User: A helical phenylalanine, touched by both antibody chains, marks this site on a DUF4426 domain-containing protein from Porticoccaceae.
The target sequence is: MKNKANWSCLGLLIAALWSAHGAWAEDRPFREFGDYRVYYSAFNSSFVDPDIAATYEIVRGRDRGLINIAVVPMGTMGGRPAQVSGHVSNIFAQRQKLDFFEVREGDAVYYLAPFRFEHEDSLTFNVTVKPAPDLPSYTLSFQKTFYRDR
The starting antibody Fv is: VH: QVQLVQSGGGVVQPRRSLRLSCAASGFTFSSYNMHWVRQAPGKGLEWVAVIRYIRGSTYYADSVKGRFTVSRDNSKNTLYLQMNSLRAEDTSVYYCAREQRSSPGFFRFGTPLDTWGQGTLVTVSS VL: QPVLTQPPSASGSPGQRVTISCSGSSSNFGDAYVNWYQQLPGTAPKLLIYSNNKRPSGVPDRFSGSKSGTSASLAISGLQSEDEAVYYCAALVPGEDDYFVFGGGTKLTVL

Here is the predicted structure of the unmutated complex.
Amino acid sequence: MKNKANWSCLGLLIAALWSAHGAWAEDRPFREFGDYRVYYSAFNSSFVDPDIAATYEIVRGRDRGLINIAVVPMGTMGGRPAQVSGHVSNIFAQRQKLDFFEVREGDAVYYLAPFRFEHEDSLTFNVTVKPAPDLPSYTLSFQKTFYRDR
Amino acid sequence: QVQLVQSGGGVVQPRRSLRLSCAASGFTFSSYNMHWVRQAPGKGLEWVAVIRYIRGSTYYADSVKGRFTVSRDNSKNTLYLQMNSLRAEDTSVYYCAREQRSSPGFFRFGTPLDTWGQGTLVTVSS
Amino acid sequence: QPVLTQPPSASGSPGQRVTISCSGSSSNFGDAYVNWYQQLPGTAPKLLIYSNNKRPSGVPDRFSGSKSGTSASLAISGLQSEDEAVYYCAALVPGEDDYFVFGGGTKLTVL
């Protein structure tokens, strides 16, 4: 029987599991929900490829961030279509809706949503994912501090 | 095997032009962003330019903007650097380099240059 | 303008461990992935470490990378004479005009 610890991996513990597999699988934190892995990351918009930013009209800037969600069936390599929604909040519980849009790279599907941040802003992300029409929705939450470029 | 073979260097007078070539083999050239990096004698590496594969968009270091043009011919698997209005400070070994593909390809964390050409010396002197 | 700062030189004896630092001037350097390049005398640079701590195929495991906050480090254990080279850190620099920056390079001497 597989241990239950894989059901709710934390970002720090995820780092310990990947050193045996390959360079790319361990760069991004994930949560497992049923037969899916949901990869998540949030970062300054300036790290987005400029051609992608132009294509999807993403505003790149020092106070602009993006969250990326990929919903990946176990045993596969790329994200698949899913329903993705959520919000981000600061320490004062002020919320921003995450307006996810779909980005495709070949057959792989990713979900991006913009958000704004202030310098040294500690943000909590709450994301809801429905991996397929016949599956329940799953939620995940994570926190990250953002800095405006100096 | 993945390989970048450069040509086109040499000695040239100031304010003249020179075109460098970088022939690629062993990979699907049209699916990779390609870079030029230079190194002045006794100095460190300086990024010069990139040409992207999706739209062919180009970006340049400030030191060469308006004077240098990067281009590619995907039918010949060849990357080019057209250098106009050359100055003494452009004297360098010029390297072409391939940007590693990442998955997903739209994230630009790190941008490692995983394959380099052998380098081509350009000397700008009278 | 964002800068990656490396010491200009480092040295060690065969078999020893040497570390080379790389510091970014921007707080957002904490999100950047750092790559390391080795340049042996008279040759083109070679990718040594990518994504802070990952080794390409063919790079010995005595080379390792790490990153904490705005500071990154390359470590070379079991130092060998053929490790004498210049080592560059590099990162994507967020902004509209600059996509890529190299550190100044660290010349490693094997004593």
């Amino acid at each position: 029987m597989k241990n239950k610890a894989n059901w709710s991996c934390l970002g720090l513990l995820i780092a310990a599991l990947w050193s045996a597999h390959g360079a790319w699988a361990e760069d991004r934190p994930f949560r497992e929900f049923g037969d899916y892995r949901v990869y998540y990351s949030a970062f300054n918009s300036s790290f987005v490829d400029p051609d992608i930013a132009a294509t999807y009209e993403i505003v790149r800037g020092r106070d602009r961030g993006l969250i990326n969600i990929a919903v990946v069936p176990m045993g596969t390599m790329g994200g698949r279509p899913a329903q993705v929604s959520g919000h981000v909040s600061n320490i004062f519980a002020q919320r921003q809706k995450l307006d996810f849009f779909e980005v495709r790279e070949g057959d792989a599907v990713y979900y991006l949503a913009p958000f704004r941040f202030e310098h040294e802003d500690s943000l909590t992300f709450n994301v809801t994912v429905k991996p397929a029409p016949d599956l329940p929705s799953y939620t995940l939450s994570f926190q990250k501090t953002f800095y405006r470029d100096r | 095997q993945v390989q970048l073979v450069q040509s086109g260097g040499g000695v040239v007078q100031p304010r003249r032009s020179l075109r460098l070539s970088c022939a690629a083999s062993g990979f699907t050239f049209s699916s990779y962003n390609m870079h030029w990096v230079r190194q002045a004698p006794g100095k460190g590496l300086e990024w010069v330019a990139v040409i992207r594969y999706i739209r062919g968009s180009t970006y340049y270091a400030d030191s060469v903007k308006g004077r240098f043009t990067v281009s590619r011919d995907n039918s010949k698997n060849t990357l080019y650097l057209q250098m106009n209005s050359l100055r003494a400070e452009d004297t360098s070994v010029y390297y072409c380099a391939r940007e590693q593909r990442s998955s997903p390809g739209f994230f630009r964390f790190g941008t490692p240059l995983d394959t380099w050409g052998q380098g081509t010396l350009v000397t700008v002197s009278s | 303008q964002p800068v990656l700062t490396q010491p200009p030189s480092a040295s060690g004896s065969p078999g020893q461990r040497v570390t080379i630092s790389c510091s970014g001037s921007s707080s957002n350097f904490g999100d950047a992935y750092v790559n390391w390049y080795q340049q042996l005398p008279g040759t083109a640079p070679k990718l040594l470490i990518y994504s802070n701590n990952k080794r390409p195929s063919g790079v010995p495991d005595r080379f390792s990378g790490s990153k904490s906050g705005t500071s990154a480090s390359l470590a070379i254990s079991g130092l060998q004479s053929e490790d004498e080279a210049v080592y560059y850190c590099a990162a994507l620099v967020p902004g509209e005009d600059d996509y890529f920056v190299f550190g100044g390079g660290t010349k490693l001497t094997v004593l």
How should I read the comparisons?

Expert: Every structure and every shift in binding is a computed prediction, unconfirmed by experiment. Each variant is compared with the parent sequence, the best design so far. Numbering runs sequentially along each chain.

User: How does phenylalanine in place of heavy-chain Tyr59, with serine in place of light-chain Asp31, change affinity?

Expert: Predicted affinity stays about level, so the parent sequence stands. Phe59 only grazes the target's Pro50, where tyrosine packs, and Ser31 gives up a salt bridge to the target's Lys144. The pose shifts, and new light-chain hydrogen bonds to the target's His119 and Arg150 may compensate.

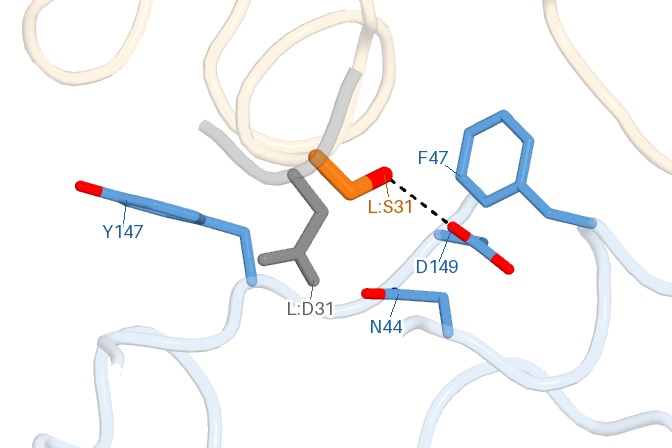
Serine (orange) in place of light-chain Asp31 (gray, overlaid on the new pose), with the target's Asn44, Phe47, Tyr147 and Asp149 in blue. In every panel, a dashed line is a polar contact in that particular model; a bond that most other predictions lack is treated as absent in the text.

User: Is it correct that asparagine in place of heavy-chain Ser57 outperforms the parent sequence?

Expert: No, it is predicted to underperform and is dropped. Ser57, in CDR-H2, hydrogen-bonds to the target's Asp51. The variant cannot be placed reliably, so a poor fit for the longer amide is only a guess.

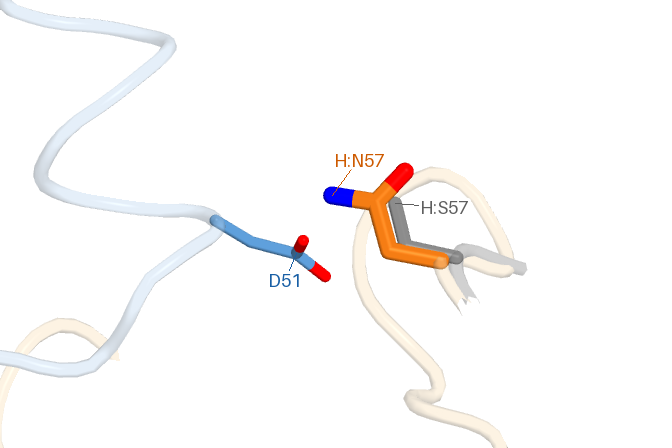
Asparagine in place of heavy-chain Ser57, overlaid on the parent pose near the target's Asp51.

User: True or false: leucine in place of heavy-chain Ser57, with asparagine in place of heavy-chain Gly105, boosts affinity.

Expert: False; predicted affinity falls, and neither is kept. Leucine lacks serine's hydroxyl for the target's Asp51, while Gly105 in the parent makes a backbone hydrogen bond to the target's Glu105. Again no dependable pose emerges, and either replacement could be responsible.

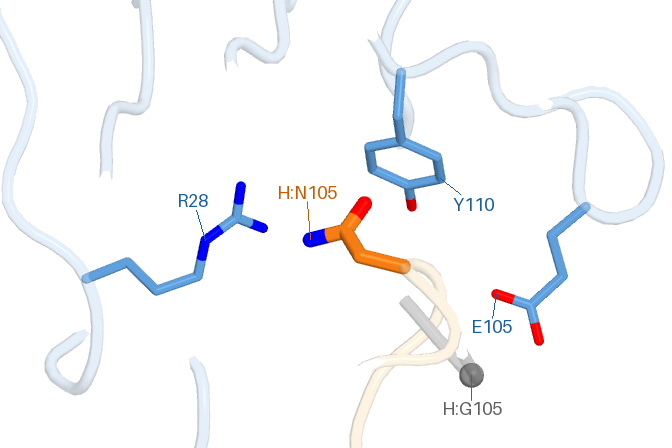
Asparagine in place of heavy-chain Gly105, overlaid on the parent pose near the target's Arg28, Glu105 and Tyr110.

User: Evaluate glycine in place of heavy-chain Phe109.

Expert: Predicted affinity rises greatly, and this becomes the parent sequence. Phe109, in CDR-H3, rests against the target's Phe43 and Phe47, whereas glycine just brushes Phe47. The pose shifts, letting heavy-chain Phe106 reach the target's Phe43 and hydrogen-bond through its backbone to Glu105. Removing a ring plausibly lets the loop seat better.

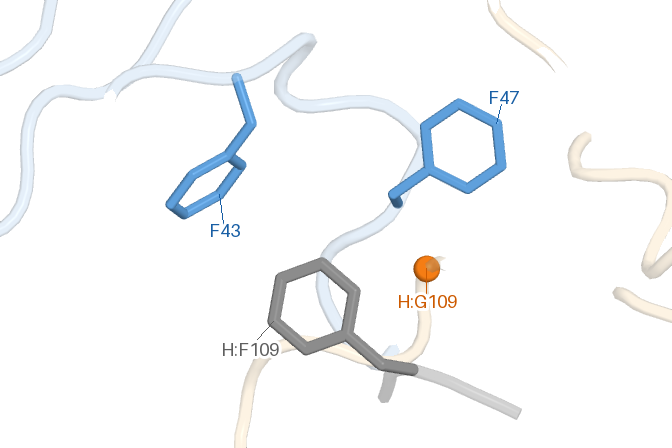
Glycine in place of heavy-chain Phe109, beside the target's Phe43 and Phe47.

User: Would tryptophan in place of both heavy-chain Phe106 and light-chain Pro56 be preferred?

Expert: Yes, it is predicted to bind better, and both carry forward. Like phenylalanine, Trp106 nestles among the target's Phe43, Ile52, Asn68, Tyr110 and Leu112, though the Val103 and Glu105 contacts lapse. Its larger ring may fill this mostly hydrophobic pocket better. Neither residue at light-chain 56 holds a target contact, but the replacements are not tested separately.

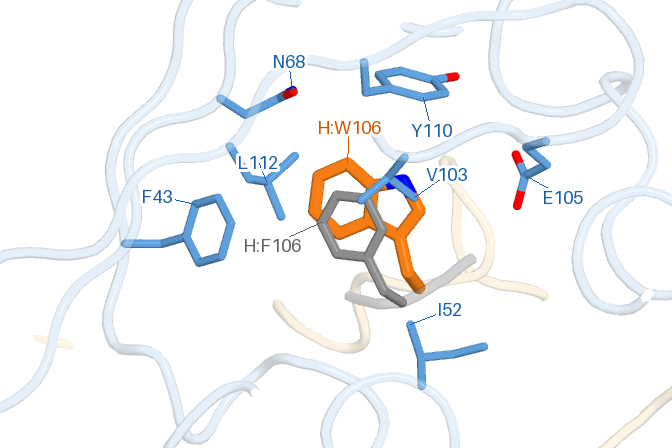
Tryptophan in place of heavy-chain Phe106, among the target's Phe43, Ile52, Tyr110 and Leu112.

User: What happens to affinity with glycine in place of heavy-chain Ser103, and phenylalanine in place of both heavy-chain Trp106 and light-chain Tyr33?

Expert: It probably drops, so the parent sequence stays. Position 103 skims the target's Glu26 either way. Phe106 keeps the pocket contacts with a smaller ring, and Phe33 loses tyrosine's packing on the target's Phe47. Either aromatic change could account for the decline.

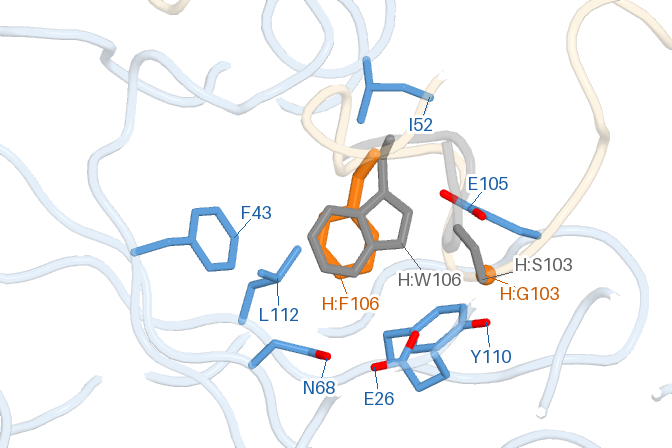
Phenylalanine in place of heavy-chain Trp106 and glycine in place of Ser103, with the target's Glu26, Phe43 and Tyr110.

User: Is it fair to say leucine in place of heavy-chain Phe107 outperforms the parent sequence?

Expert: No, predicted binding is weaker, and phenylalanine stays. Both side chains lie against the target's Phe43 and Phe47, so the contacts leave this unexplained. A flat ring may suit those aromatic neighbours better than a branched chain.

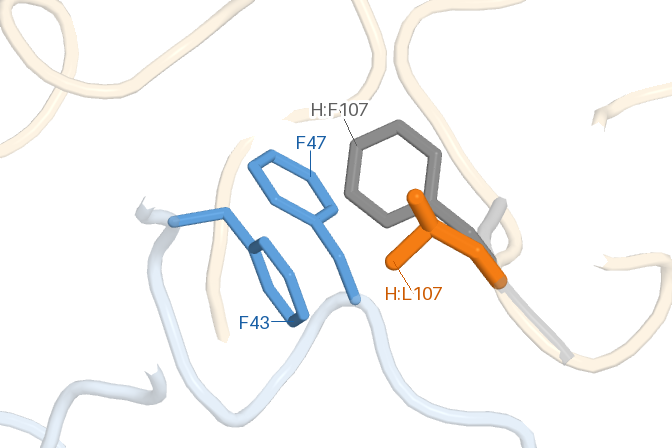
Leucine in place of heavy-chain Phe107, beside the target's Phe43 and Phe47.

User: True or false: alanine in place of heavy-chain Pro104, with aspartate in place of heavy-chain Gly105, raises affinity.

Expert: False; predicted affinity falls sharply, and both are discarded. Position 104 leaves the target's Tyr110 for Arg28, and position 105 trades its bond to the target's Glu105 for one to Ser41. In the shifted pose, heavy-chain Trp106 loses the target's Phe43, Asp49 and Asn68. Lost proline rigidity or repulsion between carboxylates could unseat the loop.

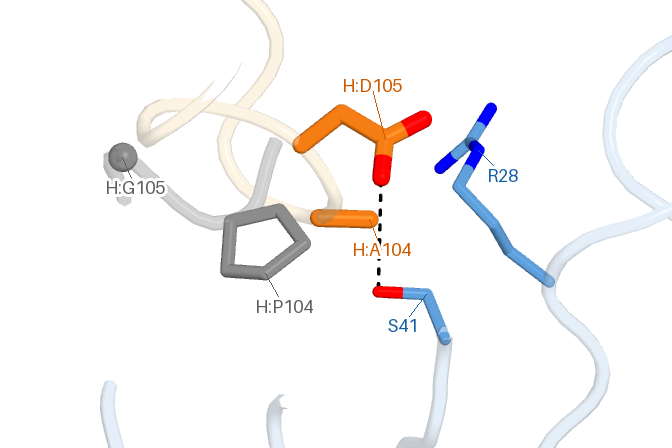
Alanine in place of heavy-chain Pro104 and aspartate in place of Gly105, with the parent overlaid, near the target's Arg28 and Ser41.

User: Assess glycine in place of light-chain Asp98.

Expert: There is no discernible effect on predicted affinity, so the parent sequence stands. A salt bridge from this CDR-L3 residue to the target's Arg60 disappears, perhaps offset by a new backbone hydrogen bond from light-chain Gly95 to the target's Ser46.

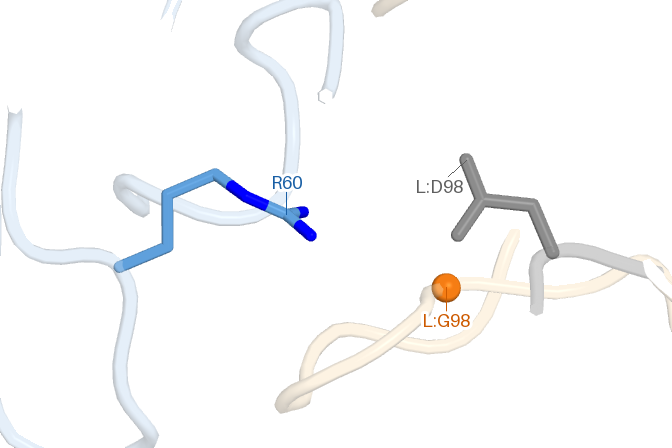
Glycine in place of light-chain Asp98, near the target's Arg60.

User: Would aspartate in place of heavy-chain Gly105, proline in place of light-chain Ser26 and glycine in place of light-chain Ser27 be preferred?

Expert: No, the parent sequence is predicted to bind better and remains. The CDR-L1 serines' hydrogen bonds to the target's Arg148, Asp149 and Arg150 vanish. Asp105 again loses the target's Glu105, and heavy-chain Trp106 sheds the same contacts. That repetition casts suspicion on aspartate without isolating it.

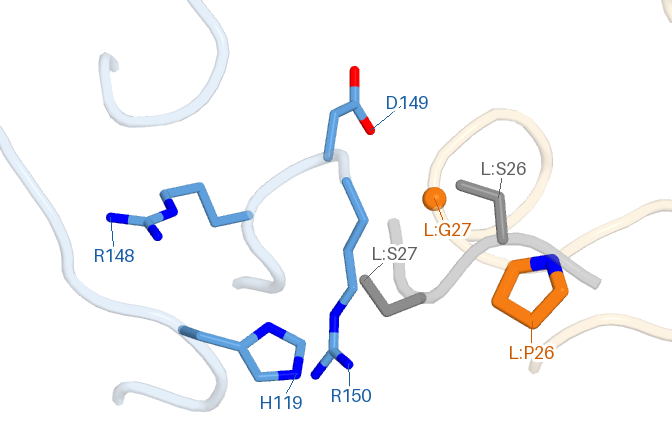
Proline in place of light-chain Ser26 and glycine in place of Ser27, near the target's Arg148, Asp149 and Arg150.

User: How is affinity changed by lysine in place of heavy-chain Ser103, arginine in place of heavy-chain Gly105 and proline in place of light-chain Trp56?

Expert: It probably rises, and all three enter the parent sequence. Arg105 keeps the backbone bond to the target's Glu105 and adds packing there, where positive charge may help. Lys103 lightly touches the target's Ala20, His21 and Trp24, and light-chain 56 still has no stable contact. The pose also shifts, bringing CDR-H2 against the target's Pro50 and Asp51, so credit cannot be apportioned.

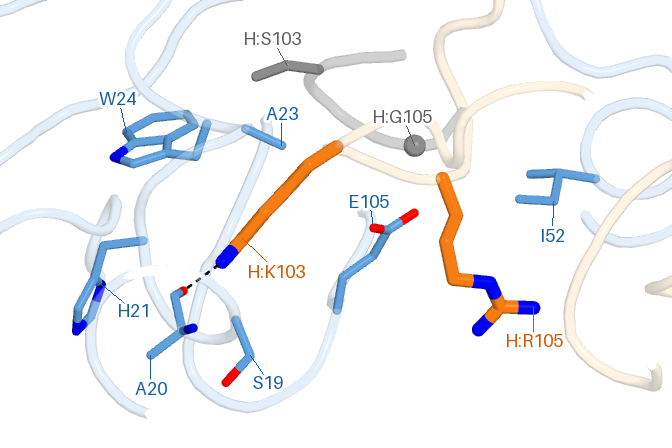
Lysine in place of heavy-chain Ser103 and arginine in place of Gly105, with the target's His21, Trp24 and Glu105.

User: Is it correct that lysine in place of both heavy-chain Pro104 and Arg105, with tryptophan in place of heavy-chain Phe107, outperforms the parent sequence?

Expert: No, it is predicted to do far worse and is set aside. Lys104 leaves the target's Tyr110 for Trp24 and approaches Arg28, a like charge. Lys105 keeps only the backbone bond to the target's Glu105. Trp107 adds the target's Phe43 to Phe47, but heavy-chain Trp106 loses the target's Leu112.

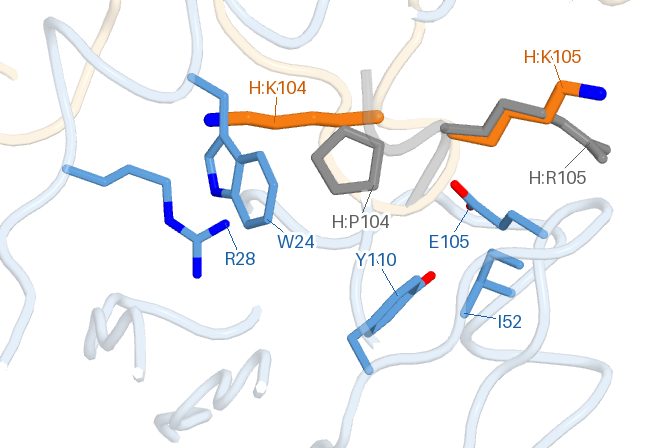
Lysine in place of heavy-chain Pro104 and Arg105, near the target's Trp24, Arg28, Glu105 and Tyr110.

User: True or false: tryptophan in place of both heavy-chain Tyr59 and Phe107, with lysine in place of heavy-chain Arg105, boosts affinity.

Expert: False; predicted affinity declines, leaving the parent sequence unchanged. Trp59 and Lys105 retain the target's Pro50 and Glu105, respectively, and Trp107 again gains Phe43. Light-chain Tyr33 loses the target's Phe47 while its neighbours gain it, so the contacts offer no clear cause. The milder drop with heavy-chain Pro104 intact suggests that proline matters.

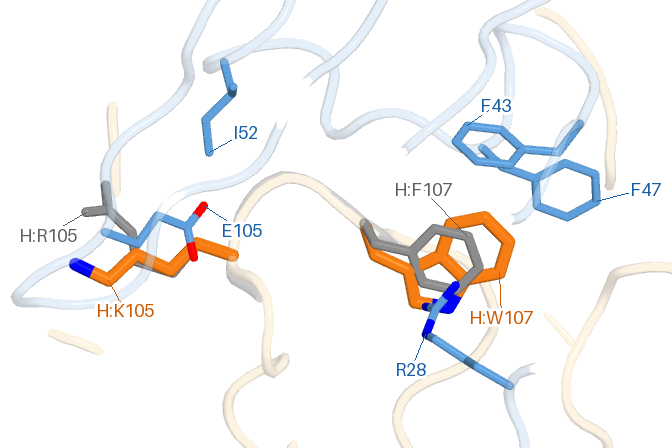
Tryptophan in place of heavy-chain Phe107 and lysine in place of Arg105, with the target's Phe43, Phe47 and Glu105.

User: Evaluate glutamate in place of heavy-chain Arg108, with glutamine in place of light-chain Asp97.

Expert: Predicted affinity decreases steeply, and neither is adopted. Arg108 lies along the target from Ser46 to Pro50, pairing backbones with Phe47. Glu108 holds none of this, perhaps repelled by the target's Asp49, and the pose shifts. Light-chain 97 has no lasting contact either way, making position 108 the likelier cause.

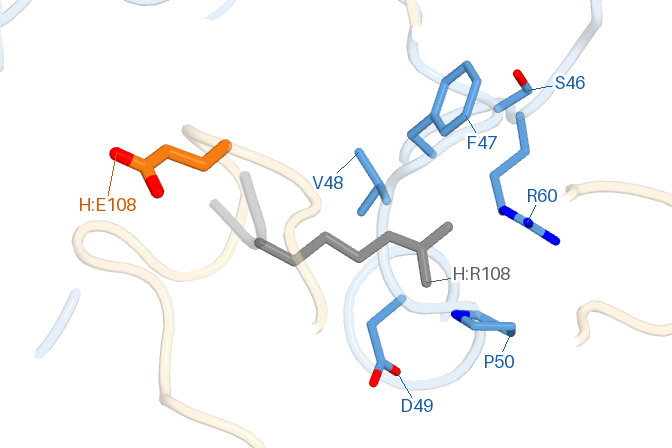
Glutamate in place of heavy-chain Arg108, beside the target's Phe47, Asp49, Pro50 and Arg60.

User: Which design comes out best overall?

Expert: The one with heavy-chain Lys103, Arg105, Trp106 and Gly109 and the original light chain. It is predicted to bind far better than the start, with a confidently modelled interface.
Its sequence is: VH: QVQLVQSGGGVVQPRRSLRLSCAASGFTFSSYNMHWVRQAPGKGLEWVAVIRYIRGSTYYADSVKGRFTVSRDNSKNTLYLQMNSLRAEDTSVYYCAREQRSKPRWFRGGTPLDTWGQGTLVTVSS VL: QPVLTQPPSASGSPGQRVTISCSGSSSNFGDAYVNWYQQLPGTAPKLLIYSNNKRPSGVPDRFSGSKSGTSASLAISGLQSEDEAVYYCAALVPGEDDYFVFGGGTKLTVL

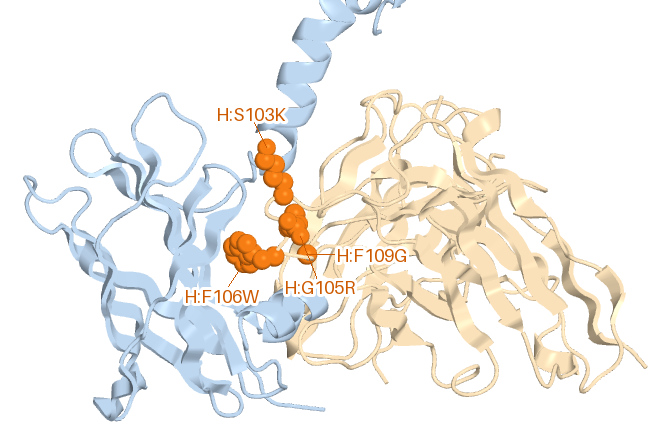
The whole final complex, with the target pale blue, the binder pale orange and side chains differing from the start as orange spheres.

User: What does this target want from a binder?

Expert: The predictions favor an interface built around heavy-chain CDR-H3: a large aromatic at 106 for the target's Phe43, Ile52, Tyr110 and Leu112 pocket, phenylalanine at 107 against Phe47, and arginine at 108 along Ser46 to Pro50. Glycine at 109 appears to give them room. Proline at 104 and arginine at 105 suit the target's Tyr110 and Glu105, though neither is tested alone. Heavy-chain Ser57 serves the target's Asp51, and light-chain Tyr33 helps cover Phe47.

They disfavor larger side chains at heavy-chain 57, leucine at 107 and phenylalanine at 109. Variants that remove heavy-chain Pro104 or put an acid at 105 or 108 also fare poorly, while the salt bridges from light-chain Asp31 and Asp98 appear dispensable.